Side-chain substitutions in a minibinder against a Ruminococcus hydrolase

An arginine on one strand of the target, the type 3 haloacid dehalogenase domain hydrolase from Ruminococcus, was a focal point of the modelled site. It met four residues of a 65-residue minibinder, pairing with two acidic side chains, resting against a valine and hydrogen-bonding to a glycine backbone. All structures and binding outcomes here were estimated by computation, and none was measured.

Target sequence: MRKILIASDLDNTLIHSYKHRREGDICVELLNGAEQGFMSAKVCSHLSSLPENVELVPLTTRSVAQFERIQLPEGCYTRAITTNGAILIENGIQNEEWRNREKRYADELMPLMEKLRAELDGNEKLNVVRIVDEMYLYISCAKPEYVDEFMDRYGKLTELDVMPSGRKIYFLPPDITKGRALKRLAQGESGAFIIAAGDSTIDLPMLEEADHAIIPEALDPLLKNPNRSVFKGDGDFAEFVVDTLLDKCKE

Starting binder: QKVEHWLVTQDEARALIREHALGPPKVVNGSETYRLKIDGQSYALVYHDTLDDSTRLMKLTPEQV

Here is the predicted structure of the unmutated complex.
């Protein structure tokens, strides 16, 4: 049986906030004791029963600490990649060779990221200004309408990839992407069929690398990979993702 | 166990920080967190920054201080 590797974003792809909680949803994240992240019962059921030839790899922008707040179904993954691709966790242990390579990329740009952090620190339009896991600079706008202002100011930088996602703006070393992370992971998986799922533009590098991409309609005009399943309508994207995975595993 | 907490608006959060924060924020469990003291009671104000834009004021027990 051919191996299937599923690289999936977490936030707004497999899990959703308490603000969208529905009856029967499973709490998968506590933030300081408060219920924060949820997974539909259907998604939880499918991830708990993945076939033996199928490996799920969460691939997220979340920091290590933010990823550790999530309690995915027991046994549904053994490998996860956090920090936008920079940190590989295998059976709960960080891969040091992977981290050291990615840290070299980040270190080349650290003086610029620290300069930008200092410029942005204390800005009343920002809730968060932080260098995440020593790998990238992250800001979170207090209101969504402020995103355009910061993108106008910083979006033309050539040294960093400046990527908006909702209220967030990521300032990424160019070599630290979900796409390069997935490519490296796949090189150790000769002959595997690669499926990727994600919901935002920061996921595009990962979605382009996959043999099949699962996306919401908003990404459809932006993705170049012709091998795609596009979620349309008012349903649940996470449930579409797992339904599509099931169909692809039958092929 | 339930944690006594409230959702607060961005304007409320900034006012609470200006008036009651005990110092600069720290990252706790992956989120920016301010320690506050209001009328002798200790609180943590936590910015959620992954799934949504919620901000929470959390009442701390004496053991959590």
């Amino acid at each position: 049986m051919r191996k299937i590797l599923i690289a999936s974003d977490l936030d707004n792809t497999l899990i959703h906030s308490y603000k969208h909680r529905r009856e029967g949803d499973i709490c998968v994240e506590l933030l300081n004791g408060a219920e924060q992240g949820f997974m539909s019962a259907k998604v939880c059921s499918h991830l708990s029963s993945l076939p033996e030839n199928v490996e799920l790899v969460p691939l997220t922008t979340r920091s290590v600490a933010q990823f550790e707040r999530i309690q995915l179904p027991e046994g549904c993954y053994t490998r996860a990649i956090t920090t936008n691709g920079a940190i590989l966790i295998e059976n709960g242990i960080q891969n040091e060779e992977w981290r050291n390579r990615e840290k070299r990329y980040a270190d080349e740009l650290m003086p610029l990221m620290e300069k930008l952090r200092a410029e942005l620190d204390g800005n009343e339009k920002l809730n968060v200004v932080r260098i995440v896991d020593e790998m990238y600079l992250y800001i979170s706008c207090a209101k969504p309408e402020y995103v355009d202002e910061f993108m106008d100011r910083y979006g033309k930088l050539t040294e960093l990839d400046v990527m908006p996602s909702g209220r967030k703006i990521y300032f990424l070393p160019p070599d630290i992407t979900k796409g390069r992370a997935l490519k490296r992971l796949a090189q150790g998986e000769s002959g595997a069929f690669i499926i990727a799922a994600g919901d935002s533009t920061i996921d595009l590098p990962m979605l382009e690398e996959a043999d099949h991409a699962i996306i919401p309609e908003a990404l459809d005009p932006l993705l170049k990979n012709p091998n795609r399943s596009v979620f349309k309508g008012d349903g649940d994207f996470a449930e579409f993702v797992v339904d599509t995975l099931l169909d692809k595993c039958k092929e | 166990q339930k944690v006594e907490h409230w959702l607060v608006t961005q304007d409320e959060a900034r006012a609470l920080i200006r008036e009651h924060a005990l110092g600069p924020p720290k990252v706790v469990n992956g989120s920016e967190t301010y320690r506050l003291k209001i009328d002798g009671q200790s609180y943590a104000l936590v910015y959620h920054d992954t799934l949504d834009d919620s901000t929470r004021l959390m009442k701390l027990t004496p053991e959590q201080v």

Each round made substitutions in the incumbent, the best binder so far. Residues belong to the binder unless labelled as the target's.

Round 1 combined L51T, D52N and R56L. Loop residue L51 had nestled against target D11, I15, H16 and S17, while D52 touched target S17 and K19. On a strand, R56 lay against target A34 and hydrogen-bonded to target Q36. The variant scored below the incumbent and could not be placed reliably. Lost packing or altered charge may have contributed, but the three effects could not be separated.

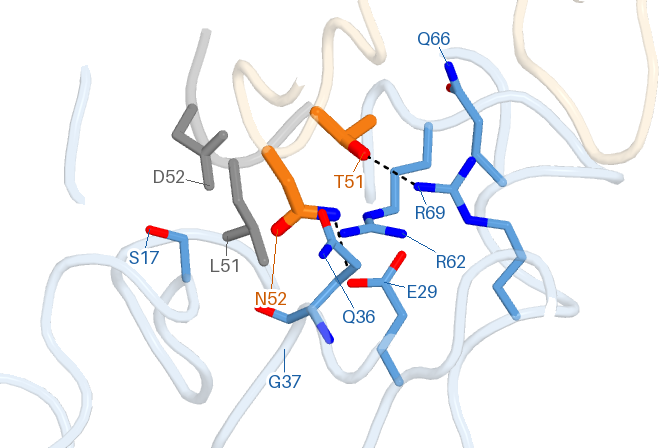
L51T and D52N near target S17, Q36 and R62, with old side chains gray, new ones orange and target residues blue. These views use one predicted model apiece and draw its polar contacts as dashes; a bond that most other predictions lack is treated as absent in the text.

Round 2 tried R14K, G30S and L51Q. Helix residue R14 had hydrogen-bonded to the backbone of target E124, the G30 backbone to target Q66 and R130, and L51 occupied its niche by target I15. Predicted binding was greatly reduced, with no dependable pose. Serine may have strained a loop suited to glycine, or glutamine may have been too polar for the niche.

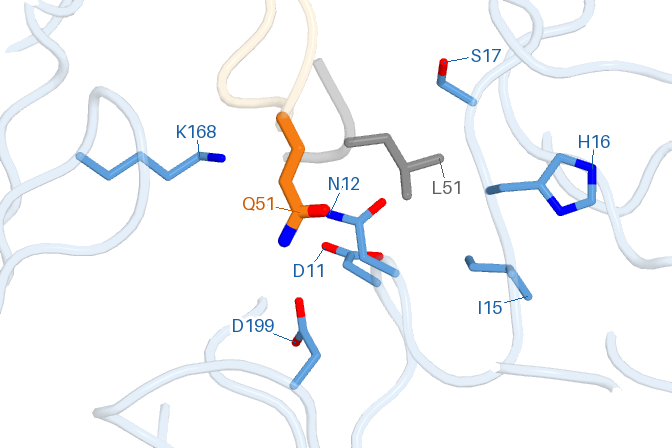
L51Q overlaid on the earlier pose, beside target D11, I15, H16 and S17.

Round 3 made L51D alone, replacing the leucine beside target D11 and I15. It scored far below the incumbent. No trustworthy complex emerged, but a carboxylate would plausibly sacrifice nonpolar packing and repel target D11.

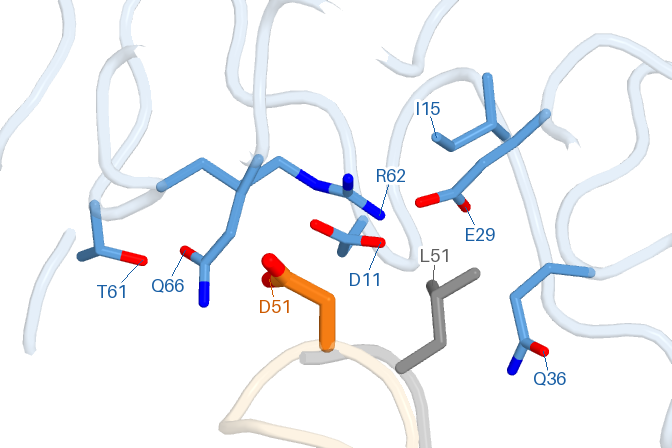
L51D with target D11, I15, Q36 and R62.

In round 4, M58W replaced a strand methionine that rested on target N32. The substitution was predicted to weaken binding sharply. The binder's placement was uncertain, so no contacts were available to explain the loss.

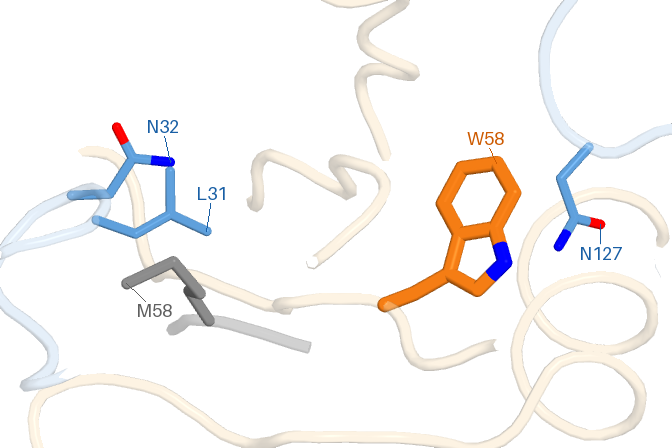
M58W overlaid on the earlier pose, near target L31, N32 and N127.

Round 5 brought together V3S, D52E and D53K, all in loops. V3 had touched target G33, D52 had hydrogen-bonded to target S17, and D53 had formed a salt bridge with target R167. Predicted binding fell steeply, and the pose was unresolved. Putting a positive charge beside target R167 was a likely cause, though it was not tested alone.

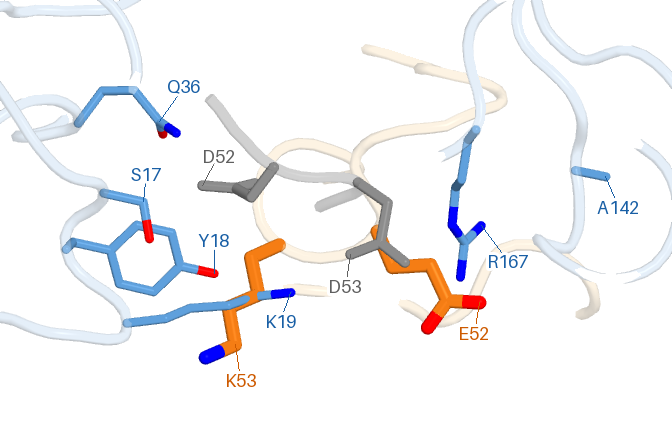
D52E and D53K overlaid on the earlier pose, with target S17, K19 and R167.

Round 6 made H48V, at a strand histidine that lay against target L31 and Q36 and hydrogen-bonded to the latter. The variant scored far above the starting design and became the incumbent. Valine kept both packing contacts without the hydrogen bond. Nearby, Y47 gained contact with target V128, and T50 traded hydrogen bonds to target R62 and K168 for one to target Q36. A compact, nonpolar side chain that favors strands probably suited target L31 better and let the adjoining loop resettle.

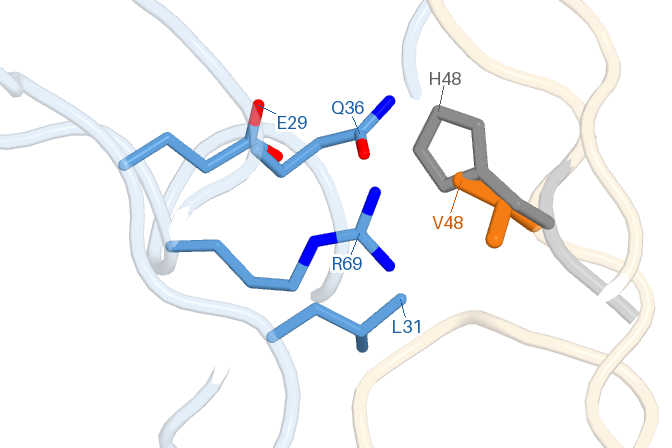
H48V among target E29, L31, Q36 and R69.

Round 7 applied M58W to this new incumbent, where the methionine touched target L31 and N32. Predicted binding was again much reduced, without a credible pose. V48 was evidently not enough to make tryptophan acceptable there.

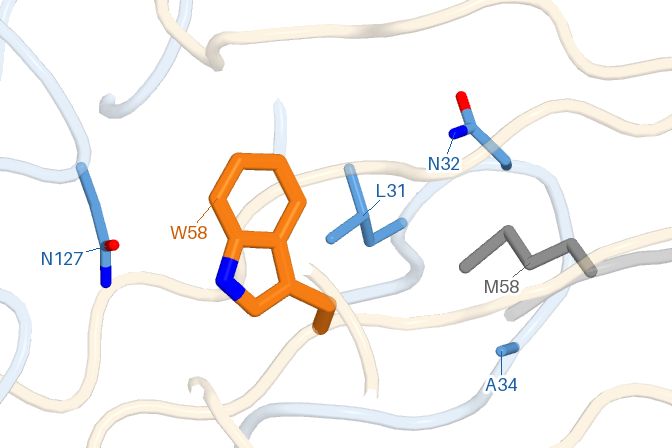
M58W overlaid on the earlier pose, beside target L31, N32, A34 and N127.

Round 8 tested T55W, at a strand threonine that only grazed target R167. Predicted binding improved, and W55 was carried forward. The tryptophan lay against target N127, while D49 gained a hydrogen bond to target Q66 and a salt bridge with target R130. Some contacts lapsed, including the bond from S31 to target R69. The large ring probably covered surface that threonine could not reach.

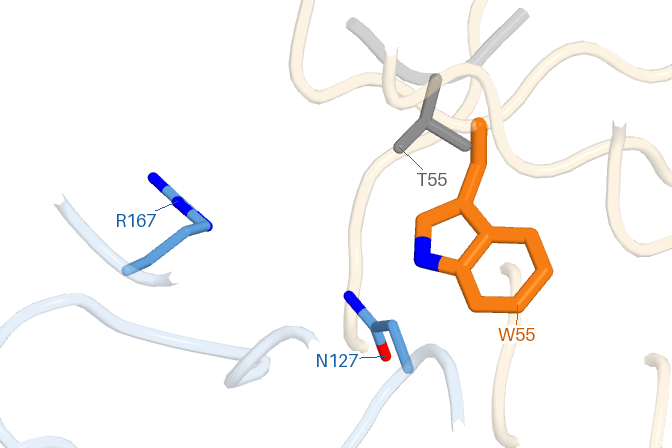
T55W with target N127 and R167.

Round 9 combined R14V, D52P and M58R. In the incumbent, R14 hydrogen-bonded to target L126 and N127, D52 engaged target Y18 and K19, and M58 touched target N32. The variant scored far lower and had no reliable placement. Valine cannot supply arginine's side-chain hydrogen bonds, and proline may have distorted the loop, but any of the three could have been responsible.

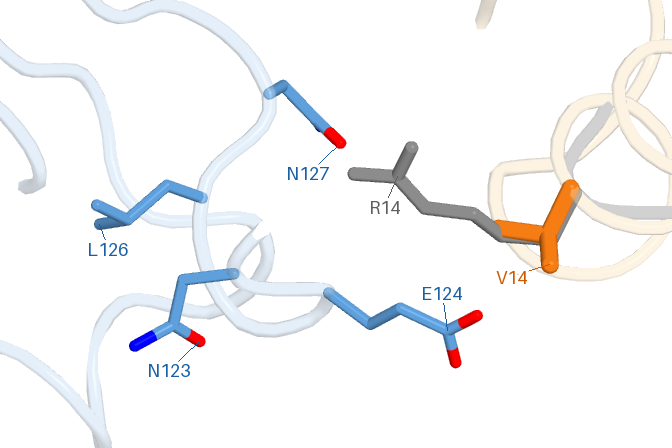
R14V overlaid on the earlier pose, near target E124, L126 and N127.

In round 10, E32D shortened a strand glutamate that touched target V128 and paired with target R130. Predicted binding was essentially unchanged, so E32 stayed. Aspartate kept the salt bridge but lost the packing, suggesting that the latter contributed little.

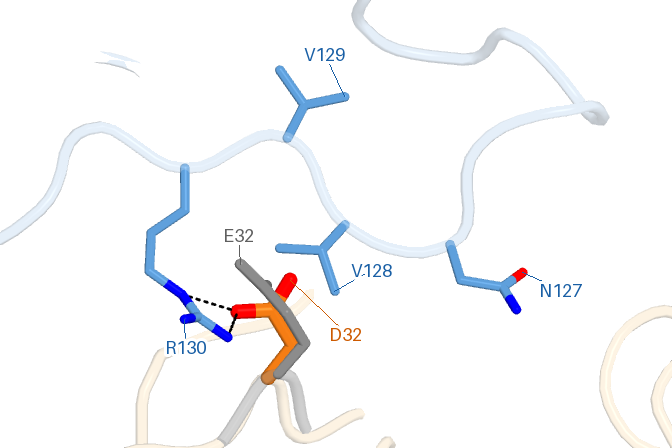
E32D beside target V128 and R130.

Round 11 tried R14K, E32T and L51P. R14 had bonded to target L126 and N127, E32 had paired with target R130, and L51 had filled its niche, with a backbone hydrogen bond to target S17. Together the substitutions were predicted to weaken binding. Lysine only brushed the arginine's former partners, threonine exchanged the salt bridge for a hydrogen bond, and proline touched target S17 and Q36 while leaving target D11, I15 and H16. Each loss could have contributed, and new contacts elsewhere apparently did not compensate.

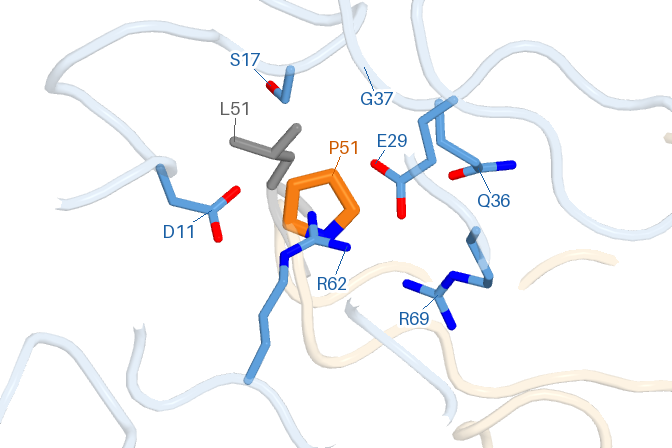
L51P with target D11, S17, Q36 and R62.

Round 12 made R18K at a helix position with no lasting target contact. It scored about level with the incumbent and was not kept. Lysine found no partner either, which probably explained the indifference.

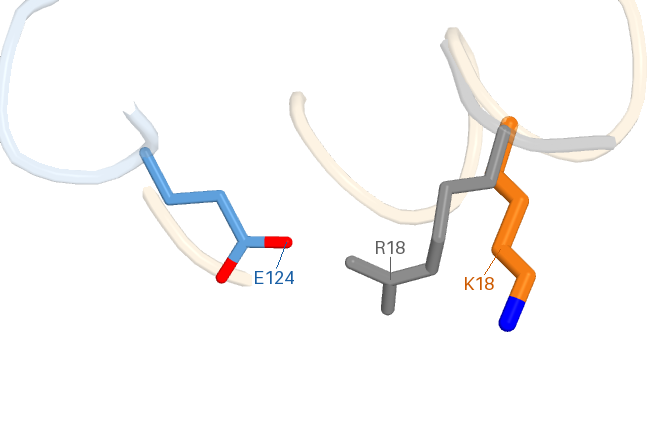
R18K with target E124.

Round 13 tested D52T, at the aspartate that hydrogen-bonded to target Y18 and paired with target K19. Predicted binding hardly moved, and the incumbent stood. Threonine rested against both residues, while D53 gained a salt bridge with target K168. The charge at position 52 thus seemed dispensable, perhaps because other contacts made up for it.

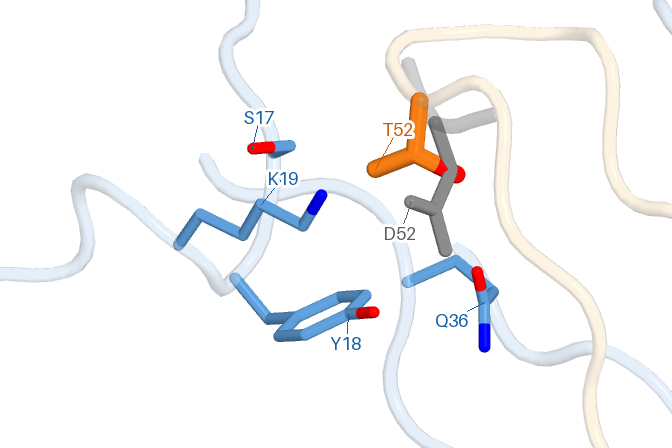
D52T near target S17, Y18 and K19.

Round 14 combined Q1E, V3P and R18K. Neither Q1 nor R18 had a persistent partner, and V3 merely skimmed target N32. Predicted binding was about the same, so none was retained. Proline lightly touched target N32 and G33 and the others remained unengaged, consistent with peripheral roles.

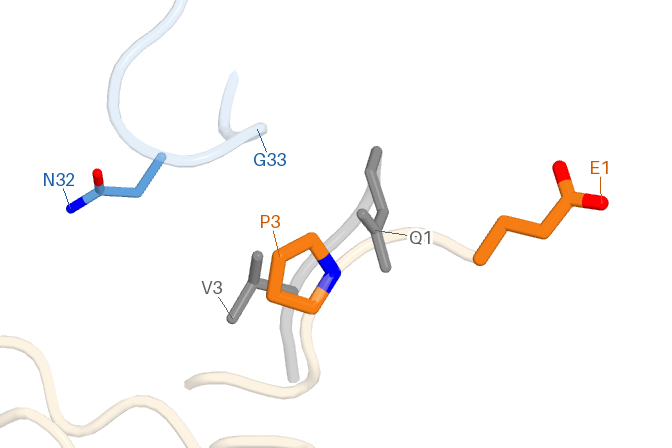
V3P and Q1E with target N32 and G33.

Round 15 made L7D, S31D and M58W, all on strands. L7 had no stable contact in the incumbent, S31 lay just within reach of target L31, R69 and R130, and M58 rested on target N32. The variant scored above the incumbent and replaced it. D7 packed against and hydrogen-bonded to target Y18, while D31 bonded to target Q66 and formed a salt bridge with target R69. W58 spread across target L31, N32 and A34, hydrogen-bonding to the backbone of target N32. Since M58W alone had twice scored far lower, the aspartates or the inherited W55 may have supported a pose that accommodated it. No single substitution could be credited.

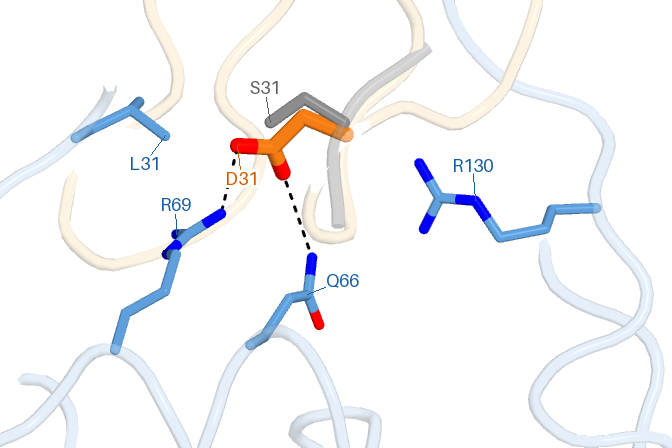
S31D among target L31, Q66, R69 and R130.

The best design overall carried L7D, S31D, H48V, T55W and M58W. It scored far above the start, and its interface was predicted with confidence.

Final binder: QKVEHWDVTQDEARALIREHALGPPKVVNGDETYRLKIDGQSYALVYVDTLDDSWRLWKLTPEQV

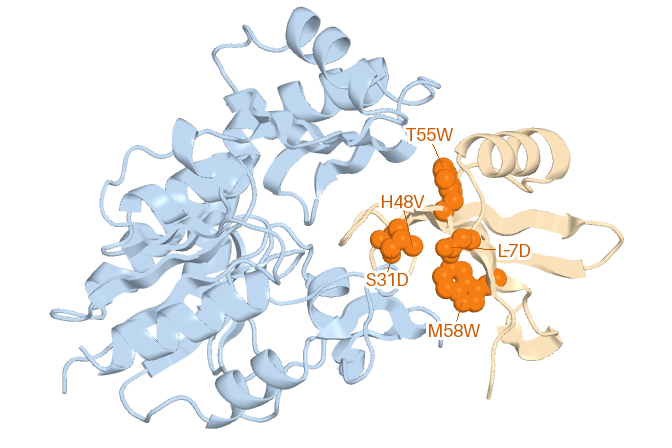
The final complex, with the target pale blue, the binder pale orange and side chains that differ from the start as orange spheres.

For this target, the predictions favored acidic side chains facing its basic residues: E32 and D49 at target R130, D31 at target R69, and D53 at target R167 and K168. Around these they favored well-fitted packing, from a small nonpolar V48 against target L31, a leucine at position 51 beside target I15, and a broad aromatic W55 on target N127. Single substitutions supported those three packing choices directly. Hydrogen bonds from D7 to target Y18, Q10 and R14 to target N127, and R56 to target Q36 extended the modelled interface, though their individual worth was not isolated.

The predictions argued against aspartate at position 51 and, less directly, against other polar residues or proline there. Combinations that removed R14, replaced G30 or reversed the charge of D53 also fared poorly. Aspartate at 32, threonine at 52 and peripheral changes such as Q1E, V3P and R18K made little difference. Tryptophan at 58 appeared in an improved design only alongside D7, D31 and W55, and the predictions gave no support for adding it alone.